Target, a response regulator receiver protein from Terriglobia: MAYITLLGLENDLAEQLTDVLGAQQHHVRITDSVDDAVRQGADIVFSTGDAPNYRELIRELASRAGDLAVVVVSRFPENSRWLDALELGAADYCGAPFEPVMMRWLVDSVMRRPRAAAA

Starting binder, a 92-residue minibinder: MSPFERRALEALRDDLEAAVDLVRQEFPDPREVNSQPKFPRDYREIQRLLEEAREILDREEPLLEAYEILVEAVQNISALGKDMAEARARRQ

The site combined hydrophobic side chains, notably the target's Trp82, Leu83, Leu86, Val101, Met102 and Trp105, with charged ones such as Glu99 and Arg113. The binder lay against it with helices 1 and 4. All structures and outcomes here were computed, not measured. Each trial was compared with the template, meaning the best design up to that point.

The first trial, E5M/R7N, was predicted to come out far behind the template. In binder helix 1, Glu5 had rested against target Leu83, while Arg7 had hydrogen-bonded to the backbone of target Ala90, close to the like charge of target Arg113. The variant could not be placed reliably. Losing that bond may have outweighed any relief from repulsion, but neither substitution was examined alone.

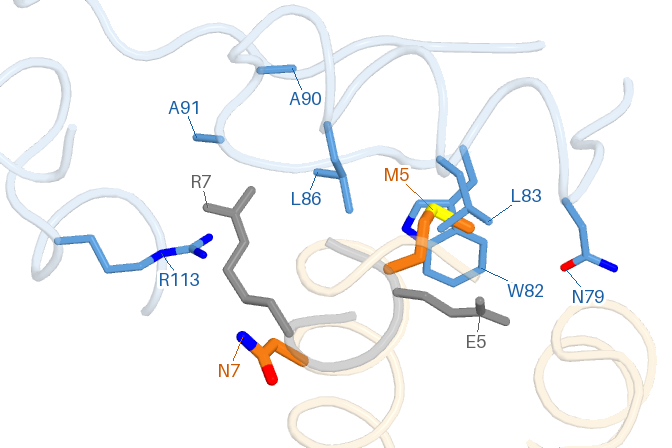
E5M/R7N overlaid on the template's pose, with old side chains gray, new ones orange and target residues, including Leu83, Ala90 and Arg113, blue. In every panel, a dashed line is a polar contact in that particular model; the text counts only contacts that most of the models share.

For the D15N variant, modelled binding was far worse. Asp15, in binder helix 1, had lain against target Met102 and Trp105. Replacing its carboxylate with a neutral amide of similar size left no dependable binding arrangement, a result those contacts did not explain.

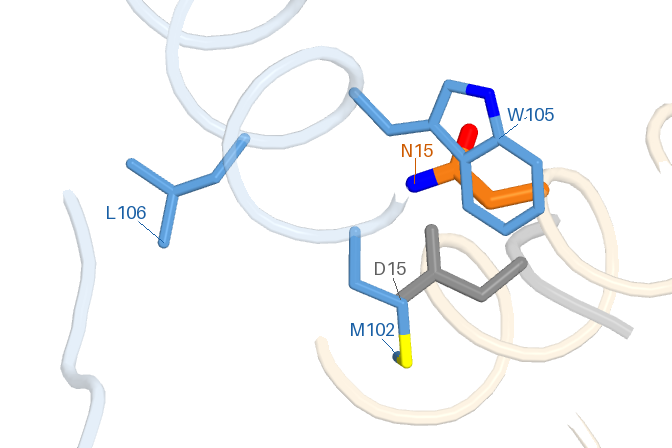
D15N overlaid on the template's pose, beside target Met102, Trp105 and Leu106.

Following A18Q/V74I, the complex showed severely impaired binding in the prediction. Binder Ala18 had touched target Trp105 from helix 1, and binder Val74, in helix 4, had nestled among target Glu99, Val101, Met102 and Trp105. Both substitutions added bulk, and the binder's position became uncertain, possibly through crowding.

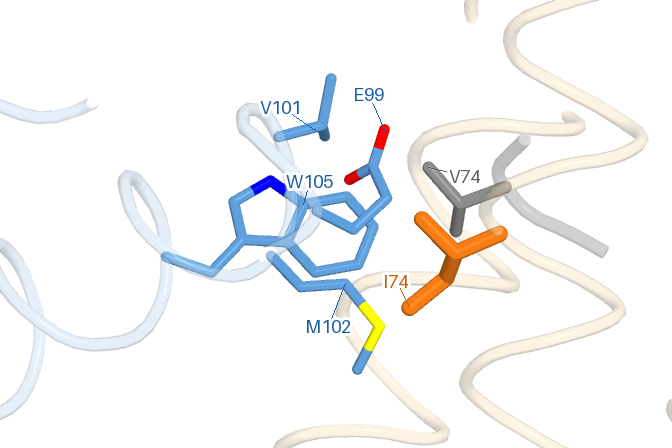
V74I overlaid on the template's pose, among target Glu99, Val101, Met102 and Trp105.

The thing to know about V74F was that it greatly weakened the predicted interaction. With an aromatic ring replacing the compact valine, no convincing complex emerged. Together with the preceding trial, this suggested little spare room beside target Val101, Met102 and Trp105.

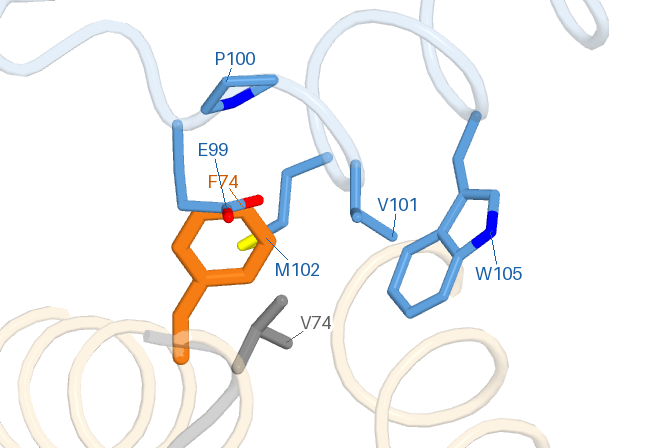
V74F overlaid on the template's pose, among target Glu99, Val101, Met102 and Trp105.

Under P62L, expected affinity fell sharply. Pro62, in a binder loop, had only grazed target Asn79, so lost contact hardly accounted for the variant's uncertain placement. Proline restricts the backbone and may have helped position helix 4.

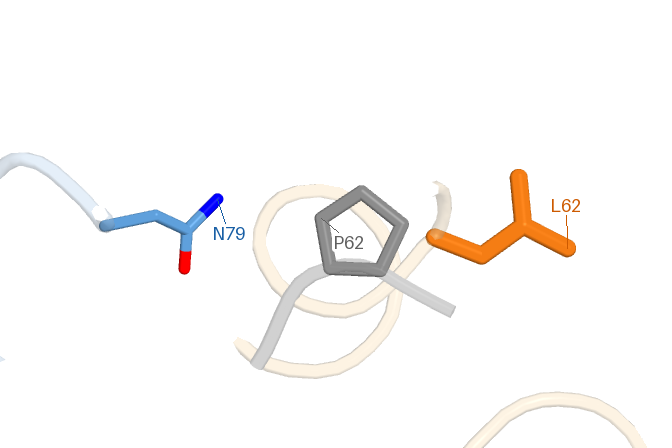
P62L overlaid on the template's pose, near target Asn79.

Y67R was predicted to come out ahead of the template. In binder helix 4, Tyr67 had leaned on target Trp82 and Met102. Arginine kept the Trp82 contact while forming a salt bridge with target Asp92 and a hydrogen bond to the backbone of target Tyr93. Its long stem and charged tip apparently suited a spot where an aromatic surface adjoined oxygen acceptors.

The binder also shifted. Its Arg7 bonded to the backbone of target Leu86 and its Asp14 met target Arg112 and Arg113, while its Glu5 and Ala18 left target Leu83 and Trp105, respectively. This variant became the template.

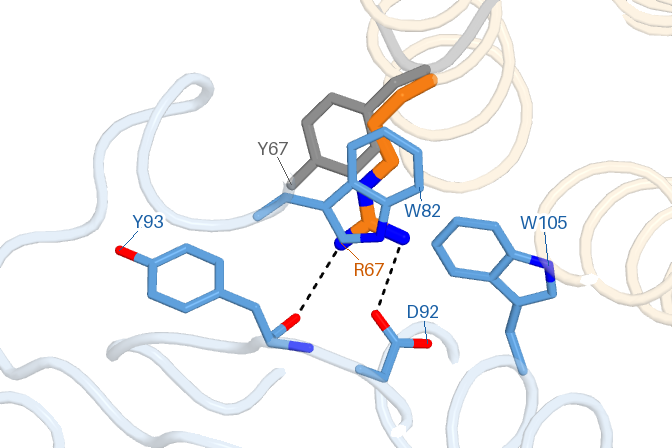
Y67R with target Trp82, Asp92, Tyr93 and Trp105, the earlier binder overlaid on the new pose.

For the F4L/D14F variant, computed binding was better. In binder helix 1, Leu4 retained the phenylalanine's contacts with target Leu86 and Glu87, though not Leu83. Binder Phe14 gave up a salt bridge to target Arg113 and lay along target Arg112, Arg113 and Pro114, whose flat guanidinium groups and hydrocarbon surfaces can accommodate a ring. Elsewhere, binder Ala8 and Leu64 reached target Trp82 and binder Glu17 paired with target Arg112, while some packing against target Asn79 disappeared. Neither substitution could be credited alone, and both entered the template.

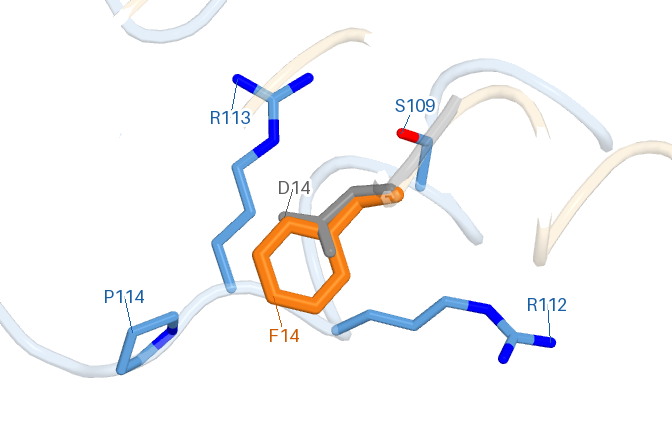
D14F beside target Ser109, Arg112, Arg113 and Pro114.

Following A19I/K82F, predicted binding was essentially unchanged. In binder helix 1, Ile19 settled against target Trp105, which alanine had only brushed. In binder helix 4, Phe82 forfeited the lysine's salt bridge to target Glu99 and found no lasting partner. Gain and loss may have cancelled, and the template was retained.

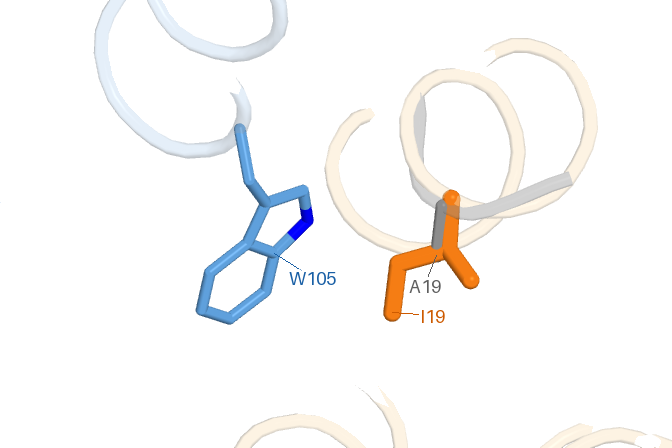
A19I beside target Trp105.

The main point about D15M/D21E was that it left the modelled interaction about as strong as before. Binder Asp15 had hydrogen-bonded to target Ser109 and paired with target Arg113, but sat near the like charge of target Asp92. Methionine instead packed against target Trp82, Trp105 and Ser109, keeping a backbone hydrogen bond to Trp105. Farther along helix 1, binder Asp21 had bridged to target Arg112 near the negative target Asp108, whereas glutamate scarcely touched either. Nonpolar contact and reduced repulsion perhaps offset the lost bonds. Neither substitution was kept.

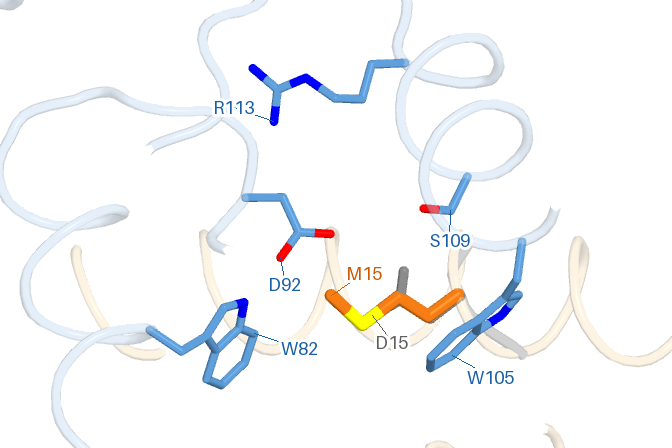
D15M among target Trp82, Asp92, Trp105, Ser109 and Arg113.

Under D21H/L22K, predicted affinity dropped steeply, and the binder had no trustworthy placement. The substitutions removed the carboxylate paired with target Arg112 and put a positive charge where binder Leu22 had covered target Val101 and Arg104. This arginine-bearing stretch plausibly disfavored lysine, although the two effects were not separated.

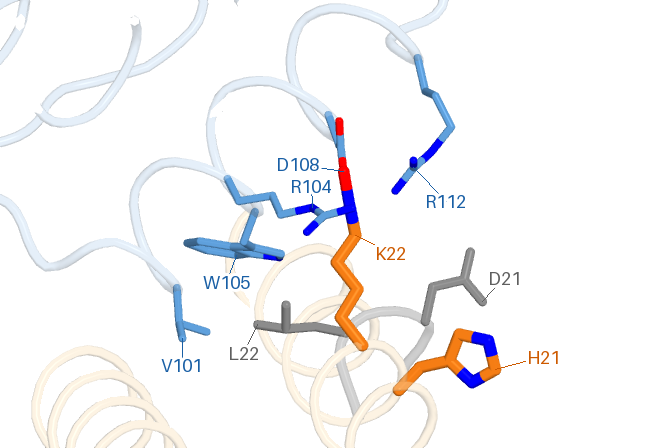
D21H/L22K near target Val101, Arg104, Asp108 and Arg112.

L12Q/D21P was expected to finish far behind the template. Binder Leu12 had packed against target Trp82, whereas the polar glutamine merely skimmed target Trp105. Binder Pro21 made no persistent contact, and binder Glu17 and Ala18 lost hold of target Arg112. Proline, lacking a backbone amide hydrogen, may have distorted helix 1, compounding the loss of hydrophobic contact.

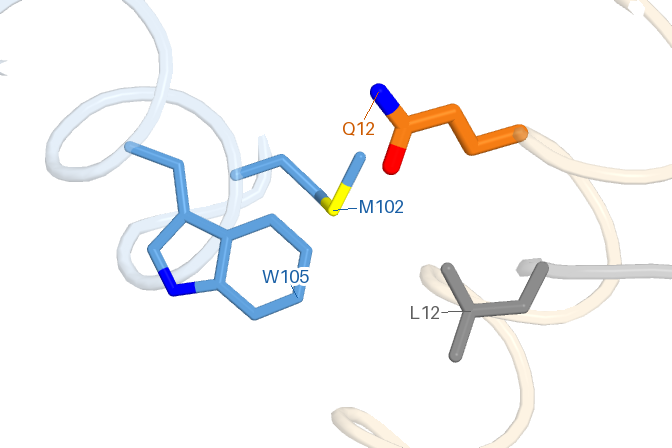
L12Q with target Met102 and Trp105, the earlier binder overlaid on the new pose.

For the A18W/R67L variant, binding was computed to be far worse, with no reliable docking geometry. Binder Ala18 had fitted against target Asp108, Ser109 and Arg112, where tryptophan may have been too large. Leucine, meanwhile, could not reproduce the hydrogen bonds from binder Arg67 to target Asn79 and the Tyr93 backbone. Either change could have been responsible.

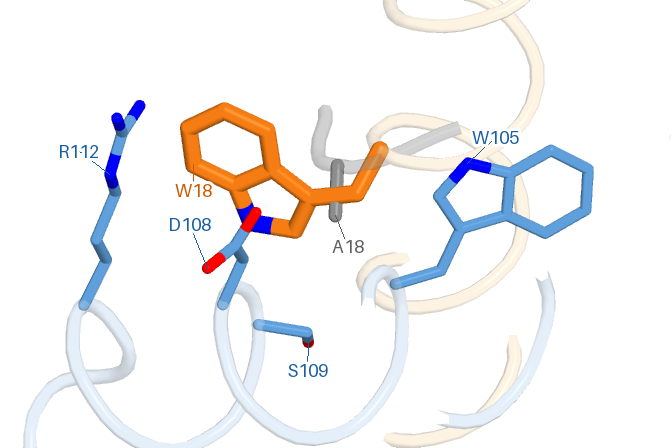
A18W among target Trp105, Asp108, Ser109 and Arg112.

Following L64V, the complex showed about the same predicted binding. Leu64, in binder helix 4, had spanned target Trp82 and Leu83, while the shorter valine reached only Leu83. That particular tryptophan contact therefore seemed dispensable, but the template kept leucine.

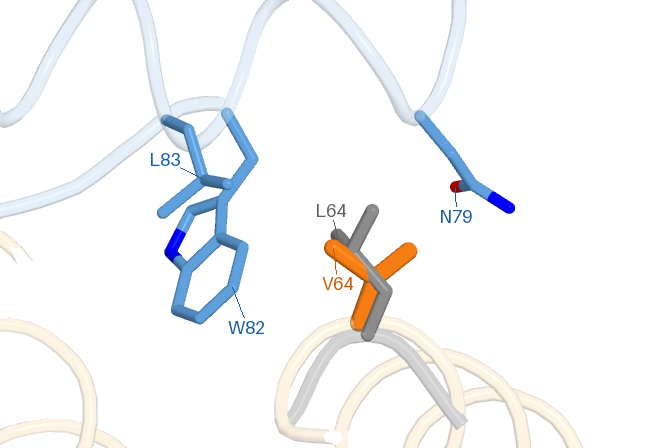
L64V near target Asn79, Trp82 and Leu83.

What mattered about F14R/D21E was that it made little difference to computed binding. Binder Arg14 still lay along target Arg112 and Arg113, despite the like charge, but no longer met target Pro114. Binder Glu21 again made only glancing contact, and binder Asp15 lost its salt bridge to target Arg113. Broad packing at position 14 may have counted for more than charge. The template stood.

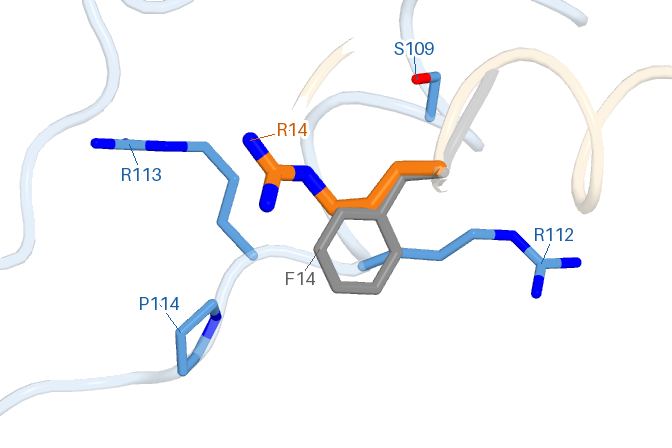
F14R beside target Ser109, Arg112, Arg113 and Pro114.

Under R7Y/E10A, expected affinity hardly moved. Binder Arg7 had hydrogen-bonded to the backbone of target Leu86; tyrosine rested on that leucine and bonded to the backbone of target Ala90 instead, apparently an even exchange. Binder position 10, also in helix 1, had no consistent target contact before or after. Neither substitution was adopted.

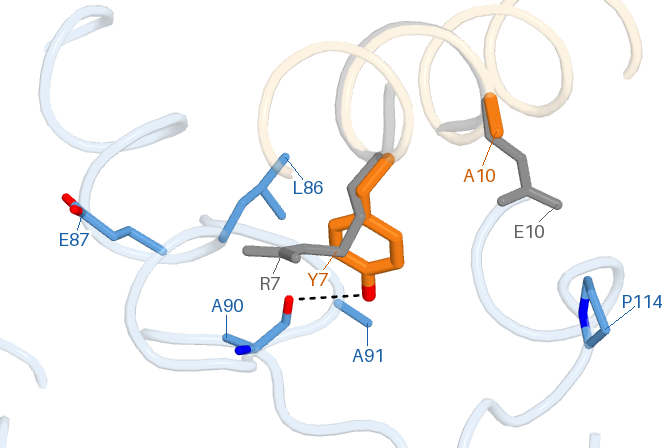
R7Y/E10A with target Leu86, Glu87, Ala90 and Pro114.

A18Q/L70V was predicted to come out roughly level with the template. Binder Gln18 touched target Ser109 but lost the alanine's contacts with target Asp108 and Arg112, while binder Val70, in helix 4, preserved packing against target Trp105. New contacts, including binder Ala19 with target Trp105, may have balanced lost bonds from binder Asp15 and Glu17 to target Ser109 and Arg112. The tolerance of glutamine hinted that V74I had been the earlier liability, although the template had since changed. This pair was not retained.

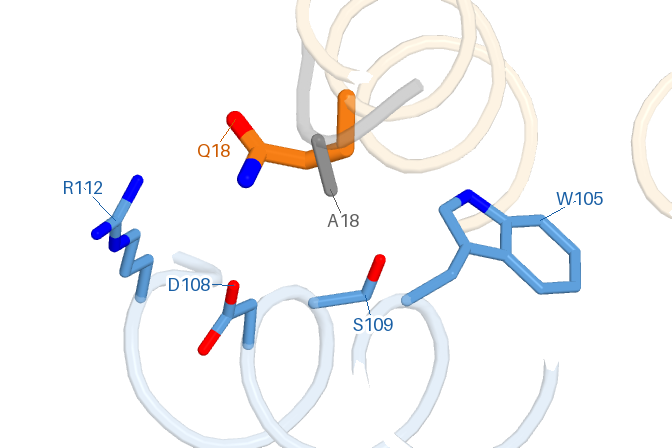
A18Q among target Trp105, Asp108, Ser109 and Arg112.

The best design carried F4L/D14F/Y67R and was predicted to bind far better than the starting binder, through a confidently modelled interface.

Final sequence: MSPLERRALEALRFDLEAAVDLVRQEFPDPREVNSQPKFPRDYREIQRLLEEAREILDREEPLLEAREILVEAVQNISALGKDMAEARARRQ

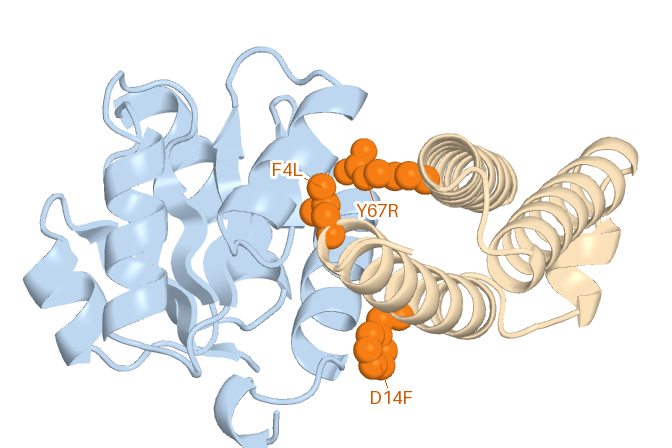
The whole final complex, with the target pale blue, the binder pale orange and the F4L/D14F/Y67R side chains as orange spheres.

Overall, the predictions favored a hydrophobic center supported by well-placed polar groups. The clearest preference was for arginine at binder position 67, lying against target Trp82 and hydrogen-bonding to the target backbone. Binder Leu4 and Phe14 were favored as a pair, facing target Leu86 and the Arg112 to Pro114 stretch, respectively. Nonpolar binder residues covered the center: Leu12 on target Trp82, Leu22 on target Val101, and Leu70, Val71 and a compact Val74 on target Trp105. Around them, binder Glu17 and Asp21 paired with target Arg112, binder Glu26 with target Arg104, and binder Lys82 with target Glu99, although several salt bridges could be traded away.

Binder positions 7, 14, 15, 64 and 70 accepted alternatives that maintained packing or hydrogen bonding. In the starting design, the predictions argued against enlarging Val74, exchanging Pro62 for leucine or placing asparagine at 15. Less certainly, because the substitutions came in pairs, they favored avoiding E5M/R7N, polar side chains at binder positions 12 and 22, proline within helix 1, tryptophan at 18 and a purely nonpolar residue at 67.